# Antibody substitutions at the surface of dTTP/UTP pyrophosphatase

The target is dTTP/UTP pyrophosphatase from Eubacteriales.

Target sequence: MKIYLASASPRRREILNLAGIRHSVVLPSVSEDLEDGVKPCNAVVMLSERKAEAAFALIDERDDDFAVIAADTVVALGDKIFGKPRNGKDAFEILRQLSGARHEVFTGVTIASPGKRISFFEQSYVYFNELSDEEIEAYISSGEPMDKAGAYGIQGRGCVFVKRIEGDFFNIMGLPVAKVYDVLKSEFSYKPAL

Starting antibody Fv, with heavy (HC) and light (LC) chains each numbered sequentially: VH: EVQLVESGGGLVQPGGSLRLSCAASGFTLSNYRLHWVRQAPGKGLEWVAEFLPRYKKAYYADSVKGRFTISADTSKNTAYLQMNSLRAEDTAVYYCAREEVEYILSEVYGRIDYWGQGTLVTVSS VL: DIQMTQSPSSLSASVGDRVTITCRASQSIDDYLAWYQQKPGKAPKLLIYSASKLQSGVPSRFSGSRSGTDFTLTISSLQPEDFATYYCQQRKSDPDTFGQGTKVEIK

The two are predicted to dock like this:
Amino acid sequence: MKIYLASASPRRREILNLAGIRHSVVLPSVSEDLEDGVKPCNAVVMLSERKAEAAFALIDERDDDFAVIAADTVVALGDKIFGKPRNGKDAFEILRQLSGARHEVFTGVTIASPGKRISFFEQSYVYFNELSDEEIEAYISSGEPMDKAGAYGIQGRGCVFVKRIEGDFFNIMGLPVAKVYDVLKSEFSYKPAL
Amino acid sequence: EVQLVESGGGLVQPGGSLRLSCAASGFTLSNYRLHWVRQAPGKGLEWVAEFLPRYKKAYYADSVKGRFTISADTSKNTAYLQMNSLRAEDTAVYYCAREEVEYILSEVYGRIDYWGQGTLVTVSS
Amino acid sequence: DIQMTQSPSSLSASVGDRVTITCRASQSIDDYLAWYQQKPGKAPKLLIYSASKLQSGVPSRFSGSRSGTDFTLTISSLQPEDFATYYCQQRKSDPDTFGQGTKVEIK
């Protein structure tokens, strides 16, 4: 079975590699527009479904022995959903809001093959230390925030901002790979490549 | 009725100082970002500075760094641009403008949706 | 700094014409581009944000699009009130640079 990852995220590729799940990357282009007031858990599922569908249209396989994995991750603080910052000013404002607070990380996943589609989400809590303006500016200067939901990466330099977590570390990093692996085995007859 | 009203422009000699005001009405200044944009006579728009009033965080164009300072008085719903060491090339109409920043799922974007009428600063011997 | 090259610098057109103005970024800015209209003696007015999203209260004859680092403002049928100067502005990274402007004049 061929596995396709429908994501540009280096972190999702890294997570699949850690799990020994061989894959090829496909990069769909999709609209991320959704109605106002959509809950974070629904938003990440809907966007993962759009990415999977678009990726499916790009794959030219002769038989049905493949699966697409698509995902979307958001950081939520109350009613606010934080995606990737567009620039350092946005990253500063996001990190100031996350400072000293508990936020949620949602990752939606869609796994699809011809005639079959499974979607789910995972949710985890992240607790931040209080951050000074100087710490935030130094972190932004590293460039690390710019391709990450919530303007931080738990696996990189941003690890020092995280006081503790409740839930799945890999979900916070960008892909709940244990659940992905279970779904691949149980629903898509995936056999691990040793 | 969202409004921004600039004031404090005028004629000043090179090396002099001037303080511009931007009085906001119809919205709470600390809930938005504020911009100063200038336009020299017959020329295009030039971004000067951006201010996040809630966090007292300011960003400046290289051409004005060290000479211009943004501040605000949230009790008066008013922002200020202190301009020191003025040069002839600072001659322009100065606009203040409001930016609303929206978090739309996986995107962050901002709209500079309301502008004041501008105030003219002339730096001349 | 990201340079915004706007073209043409001016154009002449008649009421009812389709008008196209182009803005090129020196590097990728994703969709983070705004378009403004400015009439003589007036402040700029926001038309388009995020490359293609129409600001509330702006007529539907205005539209924006992106192809890579090339951005286009289109006025599908020019009206008398549309004779003005148009500016693009990148909103991706500091400083938030403007294009040089395009003056649209009556033919």

All structures and binding outcomes here are computed predictions, not measurements.

## HC CDR3 and the pocket around target L47

The first mutant combines HC Y59V and HC L105I. HC Y59 rests against target K89, while HC L105 contacts target L34, A43 and I81 and makes a backbone hydrogen bond with G83. Predicted affinity is far lower, so the starting design remains the baseline. The complex cannot be modelled reliably, leaving the cause unclear.

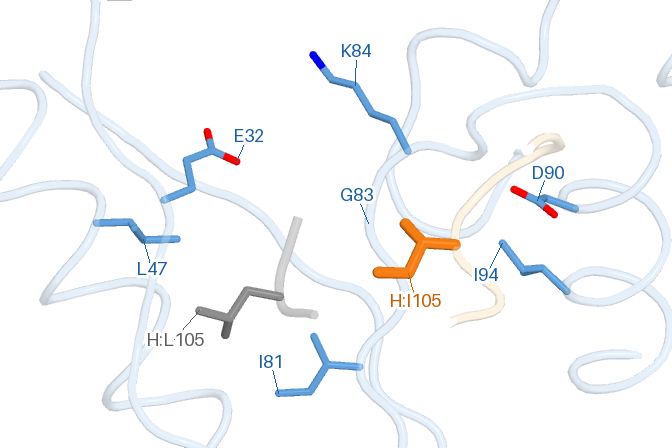
HC L105I is laid onto the starting pose near target L47, I81 and G83, with the old side chain gray, the new one orange and target residues blue. Each close-up shows one of several predicted models, with close polar atoms joined by dashes; the description keeps to bonds found in a majority of the models.

The next mutant pairs HC L105Y, at the same site, with LC D96Y, which replaces a salt bridge partner of target K89. It outperforms in silico, and both substitutions enter the baseline. HC Y105 keeps the leucine's side-chain neighbors, also reaches target L47, D72 and V74, and hydrogen bonds to D72. LC Y96 hydrogen bonds to target N87. Tyrosine plausibly suits a greasy pocket that includes an acid, although the two substitutions share the credit.

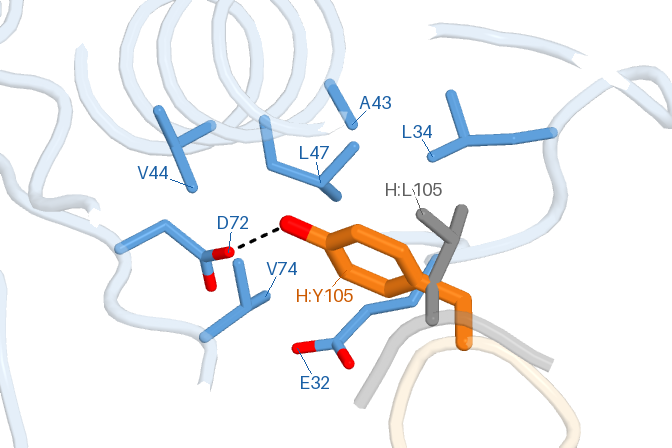
HC L105Y is shown with target L34, A43, L47, D72 and V74.

## The target loop from G83 to N87

HC I104T and HC V108T each introduce a hydroxyl. HC I104 only grazes target I81 and G83, while HC V108 lies against P85 and D90 and bonds to K84 through the backbone. Computed binding is essentially unchanged, and the baseline stays. HC T104 remains peripheral, and HC T108 keeps the K84 and D90 contacts but not P85. Neither hydroxyl finds a target partner, which may explain the tie.

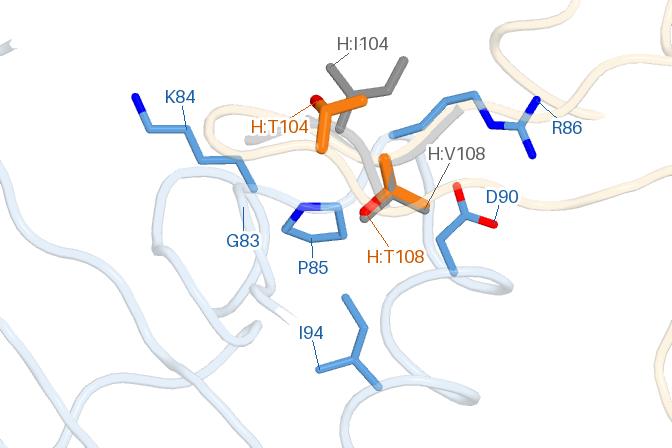
HC V108T and HC I104T are shown with target K84, P85, R86 and D90.

HC S106D and LC R91E add negative charge. HC S106 hydrogen bonds to target E32 and the K84 backbone, and LC R91 makes a backbone hydrogen bond to target R86 despite their like charges. Predicted affinity is lower, so neither is kept. LC E91 forms a salt bridge with R86, but HC D106 loses the serine's bonds and sits near the acidic E32. That repulsion may outweigh the new bridge.

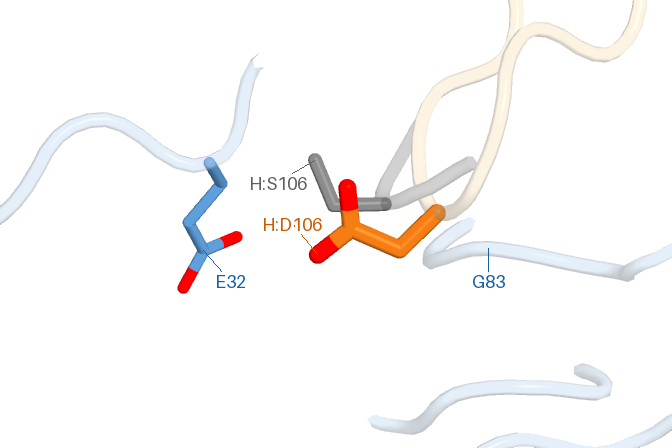
HC S106D is shown beside target E32 and G83.

Another mutant combines HC R33H, HC E107R, HC V108T and LC Y32D. HC R33 bridges target D90 and E93 and contacts K89, but lies near the positive R86. HC E107 skims target G83 and K84, HC V108 meets K84, P85 and D90, and LC Y32 leans on R86. The set is predicted to strengthen binding and becomes the baseline.

HC H33 hydrogen bonds to target E93, and HC T108 now bonds to D90 and the R86 backbone. HC R107 touches the loop lightly, and LC D32 stays against R86. Less positive charge at HC 33 and an acid at LC 32 may make R86 easier to accommodate, but no substitution is isolated.

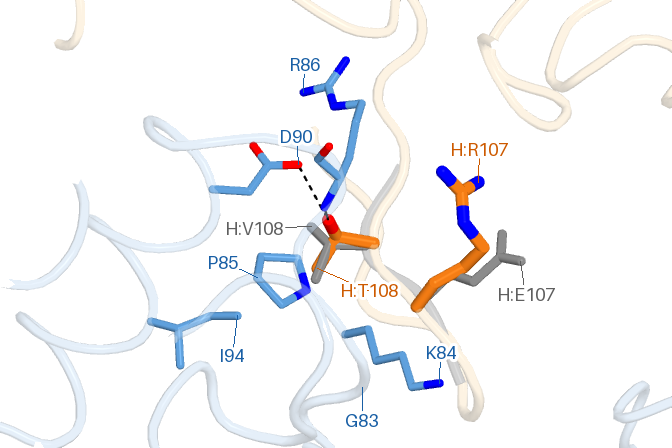
HC V108T and HC E107R are shown along target G83, K84, R86 and D90.

HC R107D and LC S93H alter marginal contacts, the former with target G83, K84 and R86 and the latter with N87. Computed binding goes down sharply, and the baseline holds. LC H93 stays marginal, while HC D107 approaches target E32 and HC T108 loses its bonds to D90 and the R86 backbone. Repulsion from E32 may disturb the neighboring loop contacts.

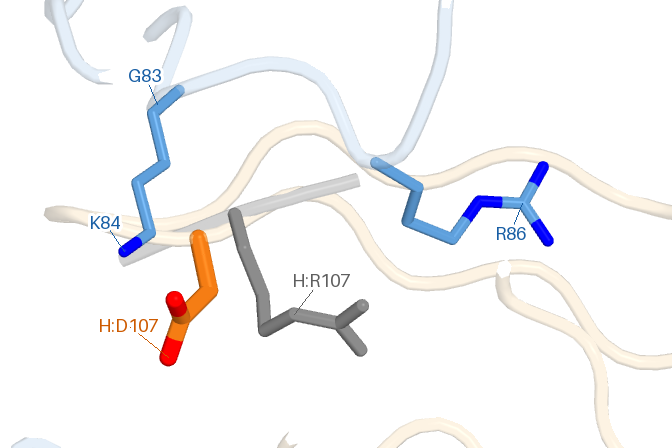
HC R107D is shown with target G83, K84 and R86.

HC I104W enlarges the residue that grazes target I81 and G83, and LC R91Q removes the positive charge beside target R86. This mutant underperforms badly in silico and is dropped. HC W104 makes only glancing contacts, and LC Q91 keeps the backbone bond to R86. These contacts do not explain the loss.

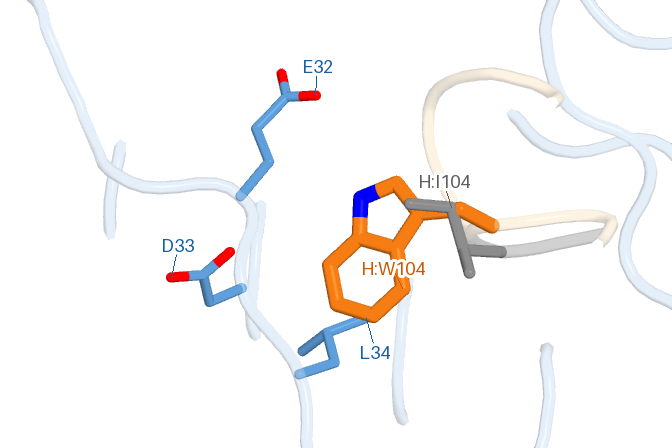
HC I104W is shown near target E32, D33 and L34.

## The antibody around target R86

LC D32E and LC K92R both preserve charge. LC D32 lies against target R86, and LC K92 hydrogen bonds to the R86 backbone and to N87. Predicted affinity is much lower, so the baseline is retained. No dependable pose emerges to show why, but keeping the charges is evidently not enough in this model.

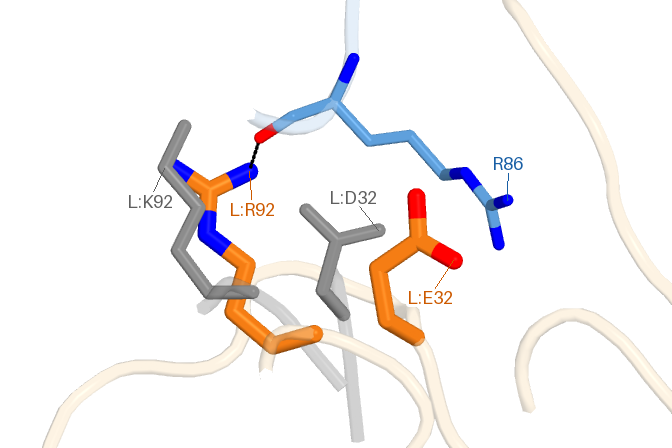
LC K92R and LC D32E are shown with target R86.

HC Y109I is tried together with LC R91E. HC Y109 brushes target R86 and D90, and LC R91 still sits close to R86. Computed binding goes up, and both substitutions are carried forward. LC E91 forms a salt bridge with R86 and a backbone hydrogen bond to N87. HC I109 stays peripheral, and HC R107 settles against target K84.

Turning repulsion into attraction is the likely benefit. The same glutamate accompanied a predicted loss alongside HC S106D on an earlier baseline, so its value may depend on the surrounding residues.

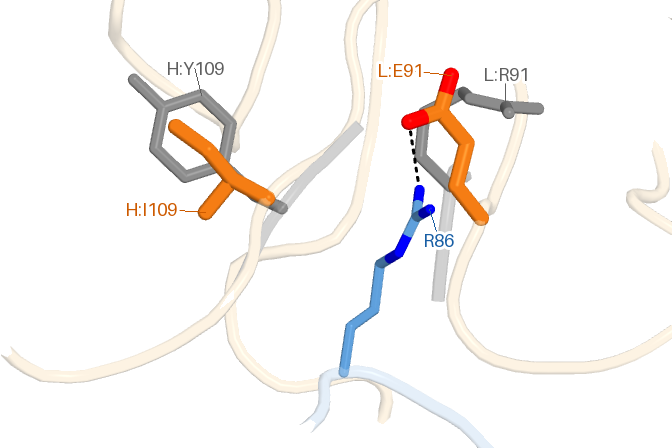
LC R91E and HC Y109I are shown around target R86.

## HC CDR3 and its LC neighbors

HC V101I, HC Y105P, LC D32N and LC E91T come next. HC V101 lies just within reach of target R86 and D90, HC Y105 fills the L47 pocket, and both LC acids contact R86. The combination is predicted to weaken binding greatly and is set aside. HC P105 and LC N32 have no persistent target contact, while LC T91 only skims R86 and HC I101 only skims E93. Emptying the pocket and removing acids from R86 probably both contribute.

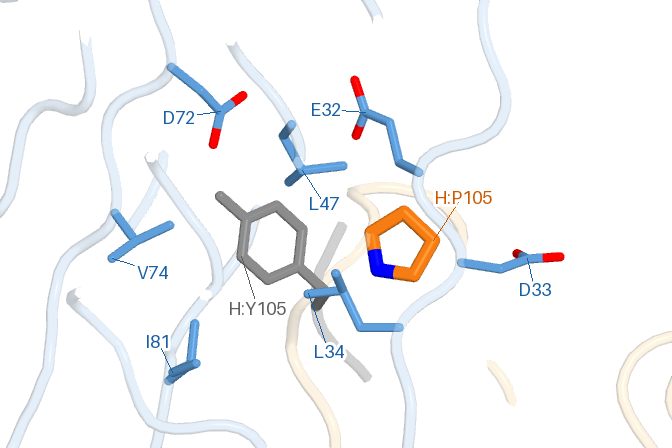
HC Y105P is shown with target L34, L47, D72, V74 and I81.

HC Y103F and LC Y96W exchange one aromatic residue for another. HC Y103 sits against target F82 and I94 and hydrogen bonds to Q97, and LC Y96 bonds to target N87. Predicted affinity is far lower, leaving the baseline in place. HC F103 keeps the hydrophobic contacts but loses the Q97 bond, and LC W96 makes only light contact, with no bond to N87. One or both hydroxyls probably matter.

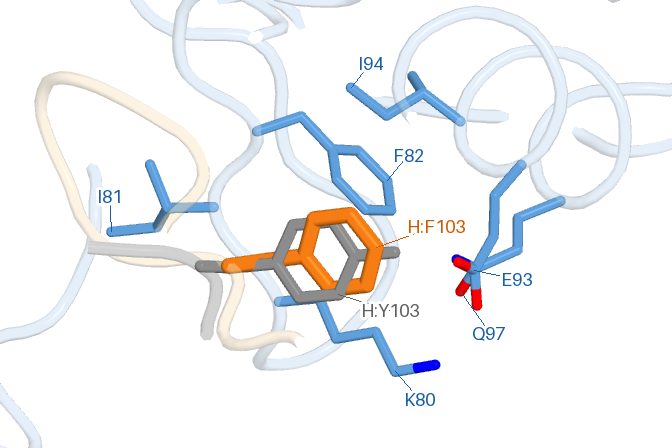
HC Y103F is shown with target F82, E93, I94 and Q97.

HC E99L, I104T, Y105M and T108P all fall within CDR3. HC E99 bridges target R86, HC I104 is peripheral, HC Y105 occupies the pocket, and HC T108 bonds to target K84, R86 and D90. The mutant strongly underperforms in silico and is discarded.

HC T104 gains a backbone bond to target G83, but HC L99 loses steady contact and HC M105 misses D72. HC P108, lacking both a hydroxyl and a backbone NH, makes none of the threonine's bonds. LC E91 also loses its bridge to R86. The combined loss of polar contacts is a likely cause.

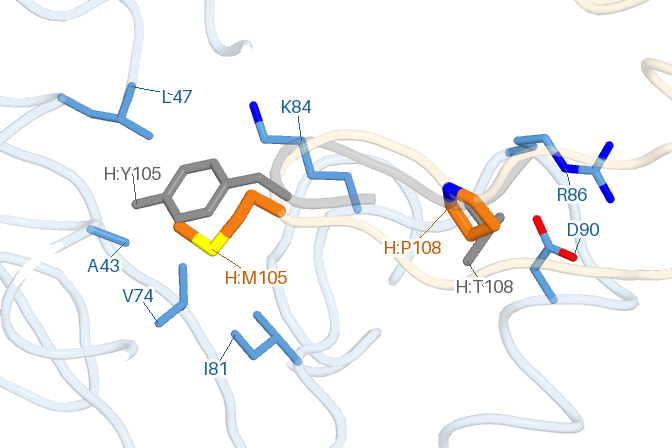
HC Y105M and HC T108P are shown with target L47, V74, K84, R86 and D90.

The following mutant carries HC K57L, V101K, Y105I and T108N. HC K57 contacts target F92 and bridges E137, and HC V101 has little contact. HC Y105 and HC T108 hold the pocket and the target loop, respectively. Computed binding goes down steeply, so the baseline continues.

HC K101 gains salt bridges to target D90 and E93, and HC N108 still bonds to K84 and D90. However, HC L57 loses E137, HC I105 misses D72, and the bonds from HC Y103 to Q97 and LC E91 to R86 disappear. The new bridges apparently cannot offset these losses.

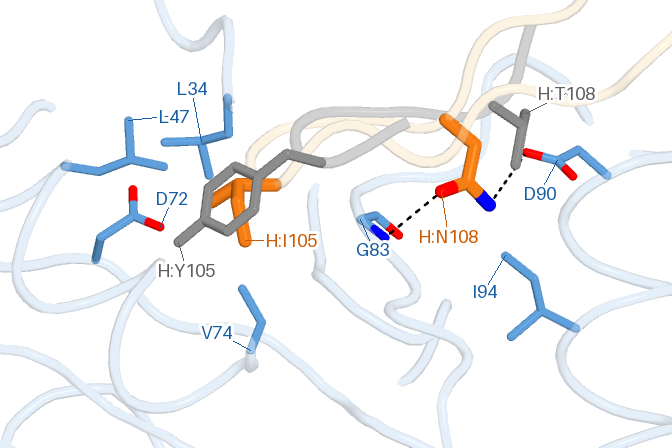
HC Y105I and HC T108N are shown with target L47, D72, G83 and D90.

HC Y105P now replaces the pocket tyrosine alongside LC K53T, at a position with no steady target contact. Predicted affinity is lower, and the mutant is not kept. LC T53 also stays clear of the target. HC P105 reaches only target L34 and I81, and HC T108 loses its bonds to R86 and D90. Since LC 53 is out of contact either way, the underfilled pocket is the more likely cause.

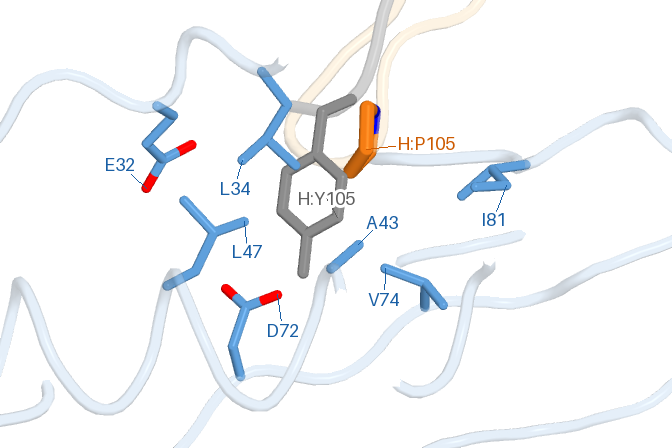
HC Y105P is shown with target L34, A43, L47, D72 and I81.

## Target R86 through D90

HC G110S adds a side chain where glycine just touches target R86, and LC Y96W replaces the tyrosine bonded to target N87. The pair is predicted to weaken binding substantially, so the baseline stands. HC S110 hydrogen bonds to R86, but HC E99 loses its salt bridge there, and LC W96 again fails to bond to N87. Both mutants carrying this tryptophan fare poorly, which casts suspicion on it without isolating it.

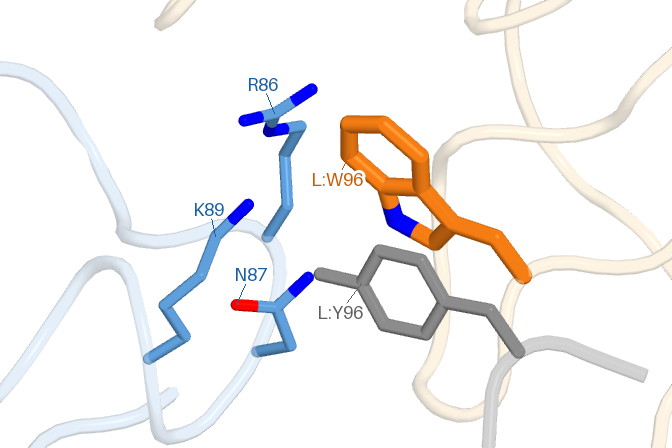
LC Y96W is shown with target R86, N87 and K89.

HC R107D and HC T108N change adjacent residues. HC R107 rests on target K84, and HC T108 bonds to K84, R86 and D90. Computed binding goes down markedly, and neither is adopted. HC D107 hardly contacts K84, while HC N108 touches D90 without hydrogen bonding. Asparagine kept some of these bonds in an earlier mutant, and both aspartate mutants lose the bonds to R86 and D90, so HC D107 may be unsettling its neighbor.

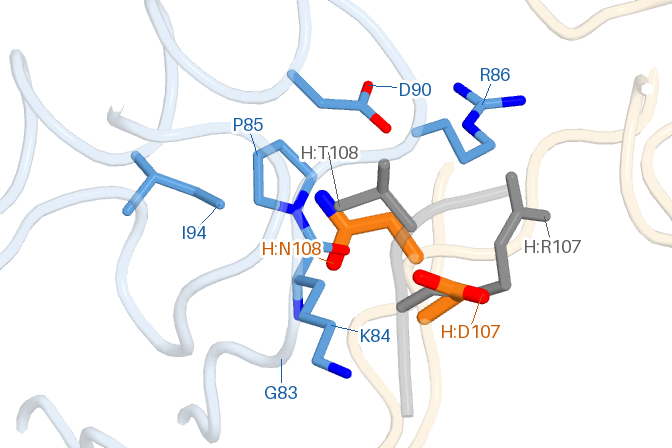
HC T108N and HC R107D are shown with target K84, P85, R86 and D90.

HC L52S, Y59Q, E99D and R107Y span CDR2 and CDR3. HC L52 brushes target K89 and F92, HC Y59 lies against K89, HC E99 bridges R86, and HC R107 contacts K84. Predicted affinity is far lower, and the baseline is unchanged. The modelled complex is too uncertain to interpret, although the other mutant that replaces HC Y59 also lacks a reliable pose.

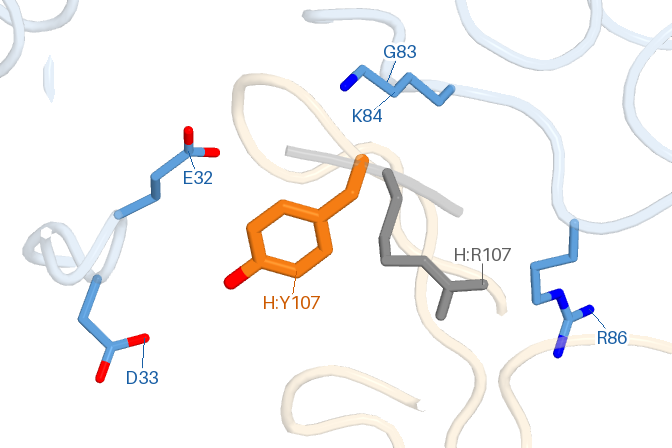
HC R107Y is shown with target E32, G83, K84 and R86.

## The whole interface

The best design overall carries HC R33H, L105Y, E107R, V108T and Y109I with LC Y32D, R91E and D96Y. Its predicted affinity is far higher than that of the starting antibody, and its interface is modelled with confidence.

Final sequence: VH: EVQLVESGGGLVQPGGSLRLSCAASGFTLSNYHLHWVRQAPGKGLEWVAEFLPRYKKAYYADSVKGRFTISADTSKNTAYLQMNSLRAEDTAVYYCAREEVEYIYSRTIGRIDYWGQGTLVTVSS VL: DIQMTQSPSSLSASVGDRVTITCRASQSIDDDLAWYQQKPGKAPKLLIYSASKLQSGVPSRFSGSRSGTDFTLTISSLQPEDFATYYCQQEKSDPYTFGQGTKVEIK

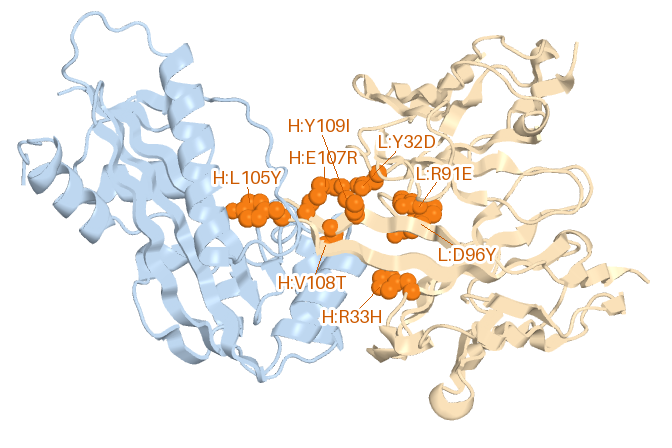
The final complex shows the target in pale blue and the antibody in pale orange, with side chains that differ from the start as orange spheres.

## What this target wants from a binder

Because the substitutions come in groups, these preferences are inferences. The predictions favor tyrosine at HC 105, large enough to fill the pocket of target L34, A43, L47, V74 and I81 and able to hydrogen bond to D72. They also favor tyrosines at HC 103, bonded to target Q97, and at LC 96, bonded to N87.

Around target R86, the preferred residues are acidic: HC E99, LC D32 and LC E91. A small hydroxyl side chain at HC 108 ties the target loop to D90, next to HC R107 on K84. The best design also holds target K89 with HC E50, HC Y59 and LC D94, and meets the F92–R96 helix with HC H33, Y55 and K57, the last also bridging E137.

The predictions disfavor aspartate at HC 106 or 107 near target E32, proline or aliphatic replacements for HC Y105, and tryptophan at LC 96. They also argue against removing the acids around R86 or the tyrosine at HC 59, and against gaining a new polar contact at the expense of established ones.